# Side-chain changes in a nanobody against a DUF1579 protein

An arginine on a target loop stood out in the starting model, surrounded by residues from the binder's CDRs and framework. The target was a DUF1579 domain-containing protein from Actinomycetes, and the binder was a 120-residue nanobody. All structures and shifts in binding were computed, and none was checked by experiment.

Target sequence: MTEQITDEQSTDGRGDFDFFFGRWHGAVRKLADVSDRDCTEWVEFEASCDCAPILDGLGNFETAIMRPGGEAVAGATLRLFDPTSRTWRIWWMSTRLPGVLDTPVEGRFEGDRGVFEGPDEFHGKPILVRYEWDLLGADKVRWAQRFSWDDGATWDDLNWTTIWTRLP

Starting binder sequence: QLQLQESGPGLVKPSETLSLTCTVSGGSISDERTLWSWIRQPPGKGLEWIGHIFRSTYTNYNPSLKNRVTISVDTSKNQFSLKLSSVTAADTAVYYCAREHATNPFSYSRGQGTLVTVSS

Modelled complex:
Amino acid sequence: MTEQITDEQSTDGRGDFDFFFGRWHGAVRKLADVSDRDCTEWVEFEASCDCAPILDGLGNFETAIMRPGGEAVAGATLRLFDPTSRTWRIWWMSTRLPGVLDTPVEGRFEGDRGVFEGPDEFHGKPILVRYEWDLLGADKVRWAQRFSWDDGATWDDLNWTTIWTRLP
Amino acid sequence: QLQLQESGPGLVKPSETLSLTCTVSGGSISDERTLWSWIRQPPGKGLEWIGHIFRSTYTNYNPSLKNRVTISVDTSKNQFSLKLSSVTAADTAVYYCAREHATNPFSYSRGQGTLVTVSS
């Protein structure tokens, strides 16, 4: 009798981030200046995070520590699922910008790959930001960031990767 | 194009205050999405974040340095500055001012850098 409603809810995409619940170690590699299209210098640092469901699975909340020069920086990510659009909105916040919640990226998973996009700018020059998730296994995932400088025509600017490995 | 230029003395005596200024051109010091940062590189070591100032008033400092650091803004000159008090030889480094984007952190558009030597 109620199985039809339960089955539809279980396949609408609200489970897309269930793989990420728990604790993770991150190996970060990022371009030193993502706003400089000629930059060739890369930096590497460690991160850790803990992700848990909220709102009966309509969202999740991640707390993170990143160590870009060895000093800890606290961050957080809020992810909310909209069952009407069947998409997620994702907000980033950190101790480096207290009290501010900016424009989210929006997108969804298709299979083992998630793509999320939103607008941003550097000194009045508009860009599009893309986050990419690739599920590599139960205990290993990749997150990546790209920019488009031409309103989505090309996405060659891969400037950040984090390899997340699950912690016990 | 955004450009950042450090200025200040290249030689500072121990126990004195290191004082540097960054002049911003091609952009506004009042930009609401920009963190204006100081970083340094001691000889033979990696980059060390010193701190930043946001919206002319909100500062955040490296905990290991915070008792000795002040970062401030002069909007009339489109500049921000670093004061590091009670310096020792360990504070000898190349000092950079930098721009950090609020929504994509740890990305620095930085100046050429200026060597500051702490020596008697």

Numbering ran sequentially along each chain, without an antibody scheme. The arginine, target R96, formed a salt bridge with binder E100. Each design was built from and compared with the best so far, called the working design.

## Design 1: L35->E

Given L35->E, the binder was predicted to bind the target worse. In CDR1, L35 had rested against target R96, and with glutamate the complex could not be modelled reliably. An acid beside an arginine might have formed a salt bridge, but the result suggested that nonpolar contact suited this spot better. Leucine stayed.

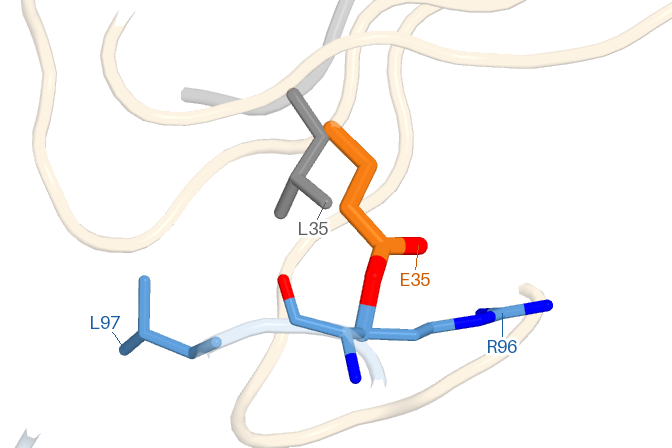
Binder L35->E beside target R96 and L97, with the old side chain gray, the new one orange and target residues blue. Throughout, dashed lines are the polar contacts of just the one model drawn; only those that persist from model to model count as bonds in the text.

## Design 2: R99->T and Y108->K

The form with R99->T and Y108->K performed on a par with the working design in the prediction. In CDR3, R99 had made a salt bridge to target D33, a hydrogen bond to S35 and contact with H123, whereas threonine made no lasting contact. Lysine gave up binder Y108's hydrogen bonds to target A32 and R96 and put a positive charge near R96. A new salt bridge from binder R33 to target E121 may have offset the losses. Neither change was kept.

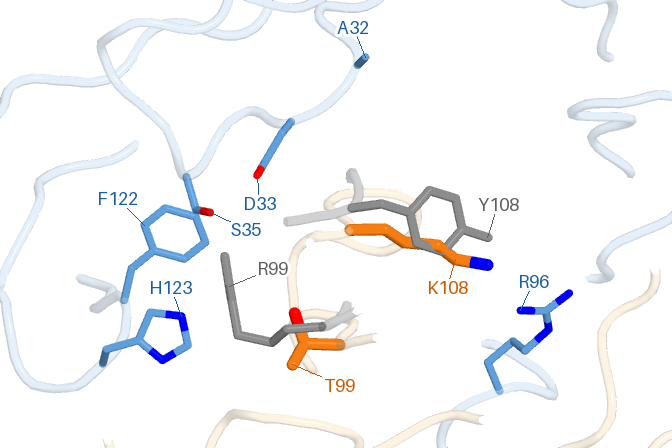
Binder R99->T and Y108->K with target A32, D33, S35, R96 and H123.

## Design 3: Y108->F

For Y108->F, predicted binding was lower. The tyrosine had paired its backbone with that of target A32 and hydrogen-bonded to R96, and the variant had no dependable placement. Loss of the hydroxyl was a plausible cause, although design 2 had shed the same bonds, in a different context, without a net cost. Tyrosine was retained.

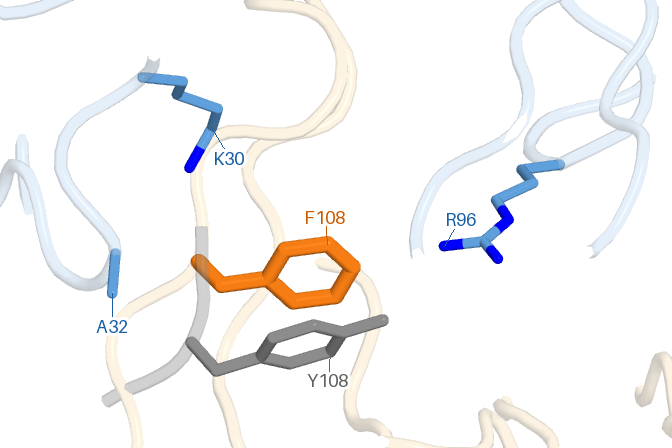
Binder Y108->F near target K30, A32 and R96.

## Design 4: L35->E, R99->H and Y108->V

Set against the working design, L35->E with R99->H and Y108->V was computed as worse. The original residues had engaged target R96, H123 and the loop from A32 to S35, and the new arrangement was too uncertain to read. L35->E had already been unfavorable alone, but the shares of the CDR3 changes could not be separated. All were dropped.

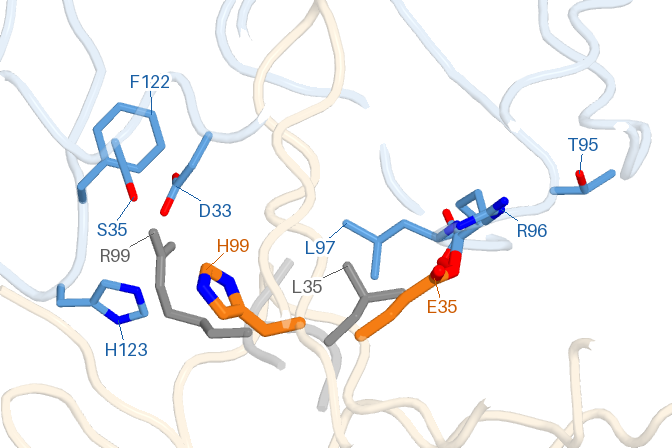
Binder L35->E and R99->H with target D33, S35, R96 and H123.

## Design 5: N104->T and F106->P

The variant with N104->T and F106->P was a weaker predicted binder than the working design, and no trustworthy complex emerged. In CDR3, N104 had touched target V34 and hydrogen-bonded to Q145. Binder F106 had nestled among target F45, M66, P68, V73 and R96, its backbone bonded to K30. Proline probably filled that largely hydrophobic pocket poorly, though threonine may also have contributed. The pair was discarded.

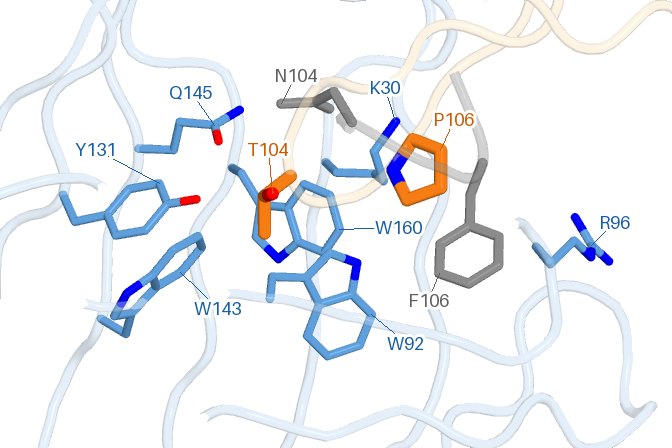
Binder N104->T and F106->P, laid onto the earlier design's pose, with target K30, W92, R96 and Q145.

## Design 6: R33->N, R55->K and S109->T

With R33->N, R55->K and S109->T, modelled binding underperformed the working design. Binder R33 in CDR1 had formed salt bridges with target D102 and D120, binder R55 in CDR2 had only grazed target V100, and binder S109 in CDR3 had hydrogen-bonded to target D33. The variant could not be placed with confidence, so the cause remained unassigned. The starting sequence was retained.

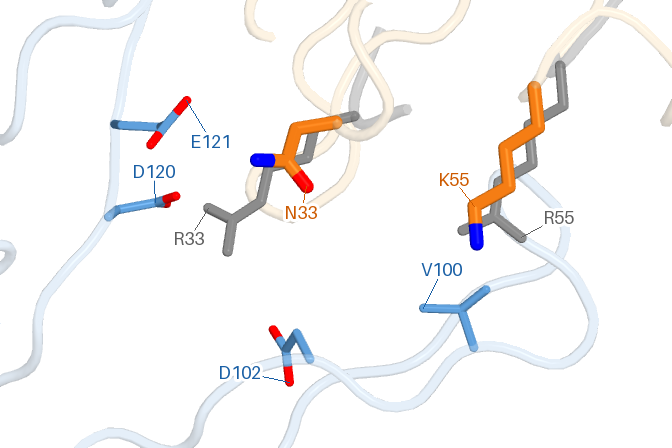
Binder R33->N and R55->K near target V100, D102, D120 and E121.

## Design 7: N104->Q

Once given N104->Q, the binder was expected to bind better. Glutamine preserved the contact with target V34 and the hydrogen bond to Q145, and it also reached target F122 and F147. Its extra methylene apparently let it lie against those aromatic rings while the amide still met its polar partner. This became the working design.

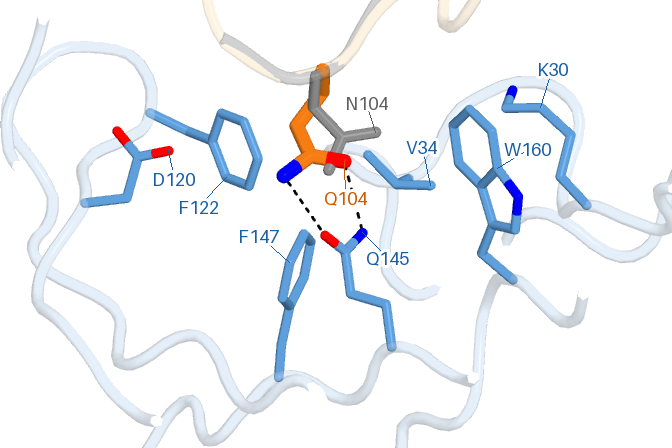
Binder N104->Q among target V34, F122, Q145 and F147.

## Design 8: R33->D

Against the target, the R33->D form was predicted to perform about as well as the working design. Reversing this CDR1 charge removed the salt bridges to target D102 and D120 and the contact with E121, and the aspartate found no steady partner. Elsewhere, binder R110 gained a salt bridge to target E41. Either that compensated, or the original bridges added little. The change was not adopted.

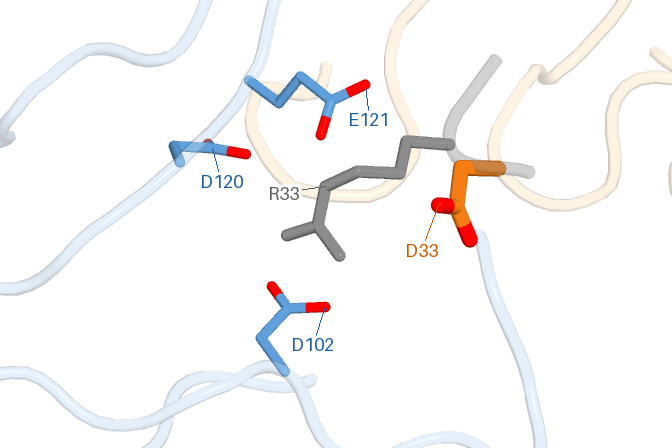
Binder R33->D beside target D102, D120 and E121.

## Design 9: F54->Y

For F54->Y, computed binding was higher. This CDR2 ring lay against target L97 both before and after, so the contacts did not explain the gain. Tyrosine preserved the aromatic surface, and its hydroxyl may have suited a partly exposed position, but no new hydrogen bond to the target appeared. The change joined Q104 in the working design.

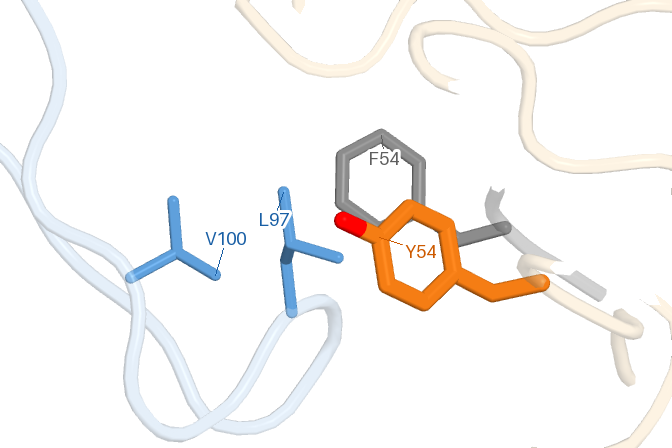
Binder F54->Y next to target L97 and V100.

## Design 10: P105->I

The prediction for P105->I, relative to the working design, came back worse. Proline in CDR3 had sat against target W92 and W160, whereas isoleucine touched only W92. The lost tryptophan contact or a less rigid loop may have been costly with the rest of the sequence as it stood. The working design did not change.

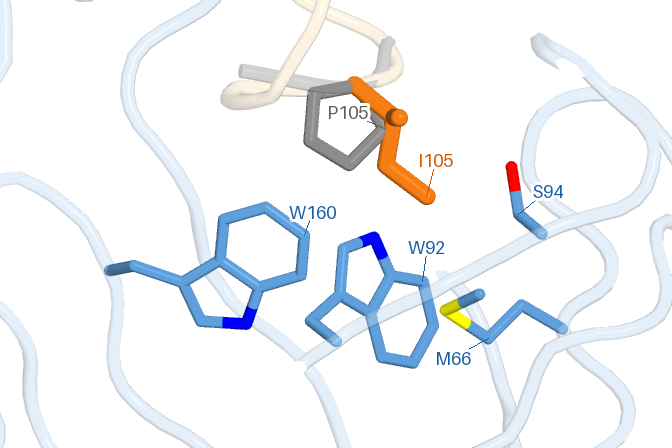
Binder P105->I with target M66, W92, S94 and W160.

## Design 11: S107->N

The S107->N variant was modelled as a weaker binder than the working design. Like serine, asparagine at this CDR3 position touched target D33 and hydrogen-bonded to the V34 backbone, and it added a bond to D33 and packing against V34. However, neighboring binder Y108 lost its backbone pairing with target A32. The larger side chain seemed to gain local contacts by shifting the loop, and it was set aside.

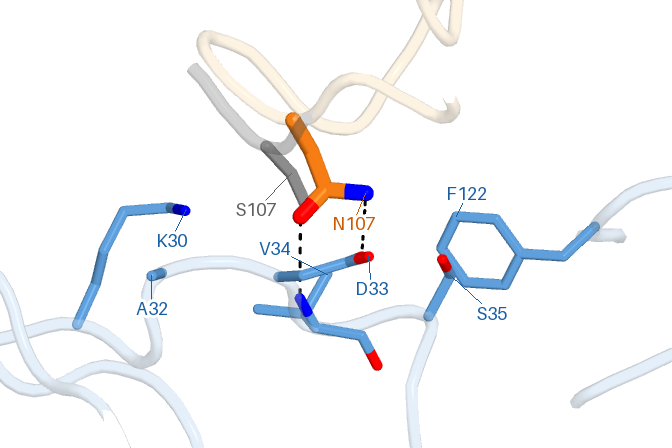
Binder S107->N alongside target K30, A32, D33 and V34.

## Design 12: R33->L, F106->P and S109->K

With R33->L, F106->P and S109->K, predicted binding fell far short of the working design, and the model settled on no clear pose. The replaced side chains had supplied, respectively, salt bridges to target D102 and D120, the ring in the pocket at target F45, and hydrogen bonds to target D33 and S35. Proline at 106 was again a suspect, as in design 5, but was not isolated. Nothing was carried forward.

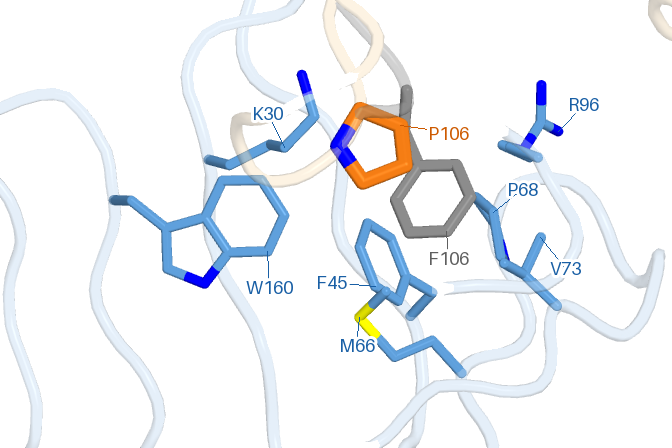
Binder F106->P among target K30, F45, M66, P68, V73 and R96.

## Design 13: T103->Y and Y108->H

Given T103->Y and Y108->H, the binder was expected to bind far worse. In CDR3, T103 had leaned on target D102 and hydrogen-bonded to D120, while binder Y108 had linked target A32 and R96. No reliable complex showed what replaced those contacts. Tyrosine may have crowded the threonine's place, or the shorter histidine may have missed the arginine. Both changes were rejected.

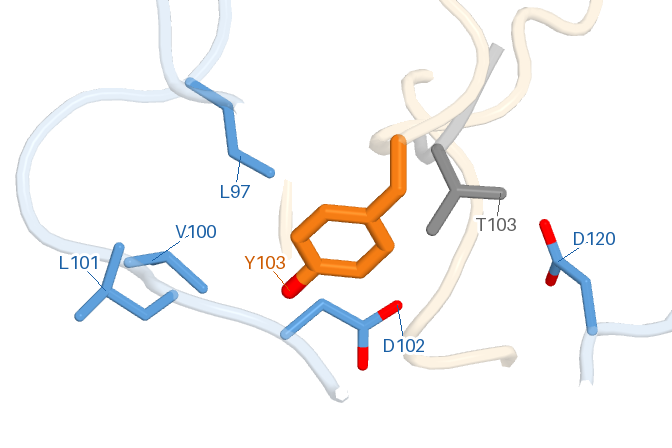
Binder T103->Y near target L97, V100, D102 and D120.

## Design 14: A102->M and P105->I

The form with A102->M and P105->I performed better than the working design in the computation. In CDR3, A102 had scarcely reached target L97, and the longer, nonpolar methionine packed against it. Binder I105 kept proline's contact with target W92 and exchanged W160 for R96. Only the methionine distinguished this from design 10, so it accounted for the reversal, plausibly through target L97. Whether isoleucine helped in its company was untested. Both entered the working design.

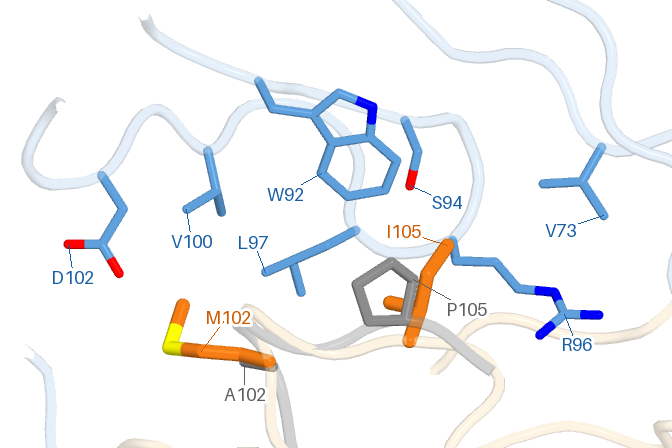
Binder A102->M and P105->I with target W92, R96 and L97.

## Design 15: R99->L and F106->W

For R99->L with F106->W, predicted binding was far lower, and the binder's placement was uncertain. In the working design, R99 had touched and hydrogen-bonded to target H123, and F106 had occupied its usual pocket. Since design 2 had tolerated losing R99, an oversized tryptophan seemed the likelier cause, although leucine could not be cleared. Neither was kept.

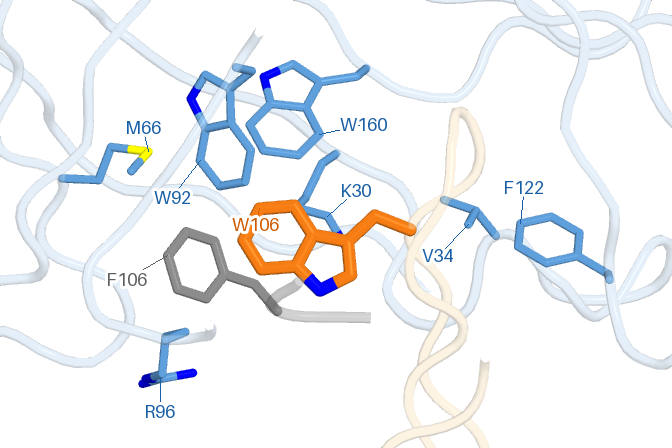
Binder F106->W, laid onto the earlier design's pose, with target K30, M66, W92 and R96.

## Design 16: I105->L and Y108->F

Compared with the working design, I105->L plus Y108->F was computed as far worse. Leucine retained contact with target W92 and R96 and added M66. Phenylalanine lost the tyrosine's bonds to target A32 and R96, and its backbone bonded to S35 instead. Elsewhere, binder L2 met target H123, but binder N62 lost its bond to target E71 and binder F106 no longer packed against target K30. This suggested a shifted interface and echoed design 3, though leucine's share was unknown. Both were dropped.

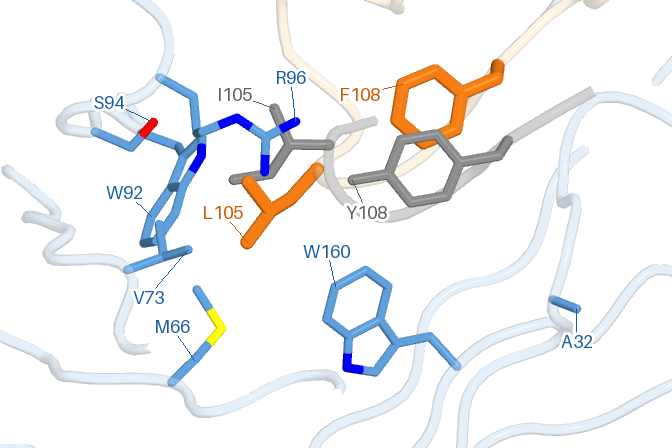
Binder I105->L and Y108->F with target A32, M66, W92 and R96.

## Design 17: T34->L, S56->T and H101->I

With T34->L, S56->T and H101->I, modelled binding outperformed the working design. Binder T34 in CDR1 had brushed target H123, but leucine made no stable contact, nor did either residue at CDR2 position 56. In CDR3, isoleucine gave up histidine's bond to the target E121 backbone, stayed against F122 and added S35.

Binder R33 traded its bridge to target D102 for a bond to the E121 backbone, binder R99 moved from target H123 to a salt bridge with D33, and binder N60 reached target P98. A nonpolar neighbor for target F122 was a plausible benefit, but no change was tested alone. All were carried forward.

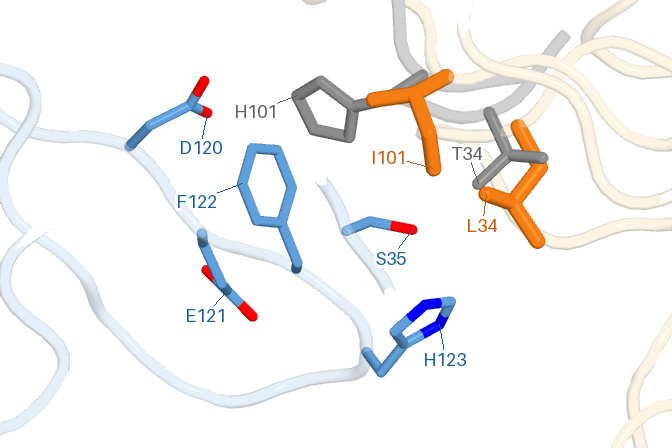
Binder H101->I and T34->L near target S35, E121, F122 and H123.

## Design 18: S107->R

Given S107->R, the binder was predicted to bind far worse. Serine had hydrogen-bonded to target K30, and the variant yielded no convincing complex. Arginine probably brought too much bulk, consistent with design 11, as well as a positive charge beside that lysine. Serine stayed.

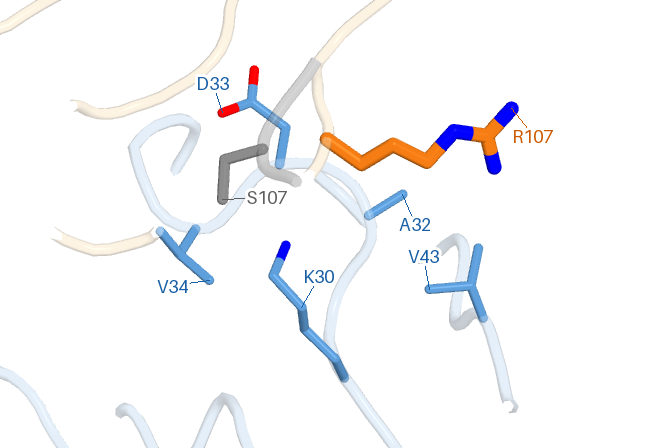
Binder S107->R beside target K30, A32, D33 and V34.

## The final design and what the target favored

Design 17 was the best overall, with a confidently modelled interface and far better predicted binding than the start. It carried T34->L, F54->Y, S56->T, H101->I, A102->M, N104->Q and P105->I.

Final binder sequence: QLQLQESGPGLVKPSETLSLTCTVSGGSISDERLLWSWIRQPPGKGLEWIGHIYRTTYTNYNPSLKNRVTISVDTSKNQFSLKLSSVTAADTAVYYCAREIMTQIFSYSRGQGTLVTVSS

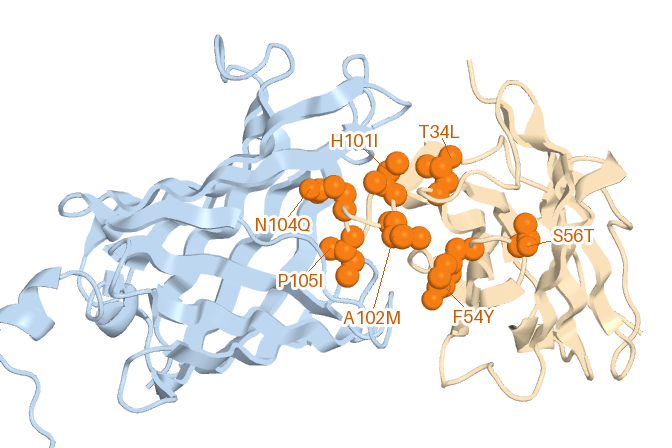
The whole final complex, with the target pale blue, the binder pale orange and side chains that differ from the start as orange spheres.

The predictions favored an interface carried mainly by CDR3. Binder F106 filled the hydrophobic pocket around target F45, M66 and V73, while binder W49, H52, E100 and Y108 surrounded target R96 with rings, hydrogen bonds and an opposite charge. Position 104 did best with an amide long enough to reach target F122 and F147 while bonding to Q145. Target L97 was best served by tyrosine at binder 54 and methionine at 102. Isoleucines at 101 and 105 were supported only in combination, and the latter was unfavorable without M102.

The predictions also favored keeping a small polar serine at binder 107, tyrosine over phenylalanine at 108 and, less certainly, threonine at 103. They argued against glutamate at 35, larger residues at 107 and, from combined changes only, proline or tryptophan at 106. The salt bridges of binder R33 and R99 appeared replaceable when others formed. Overall, predicted binding tended to improve with modest additions of packing that left CDR3's backbone bonds to target K30 and A32 intact.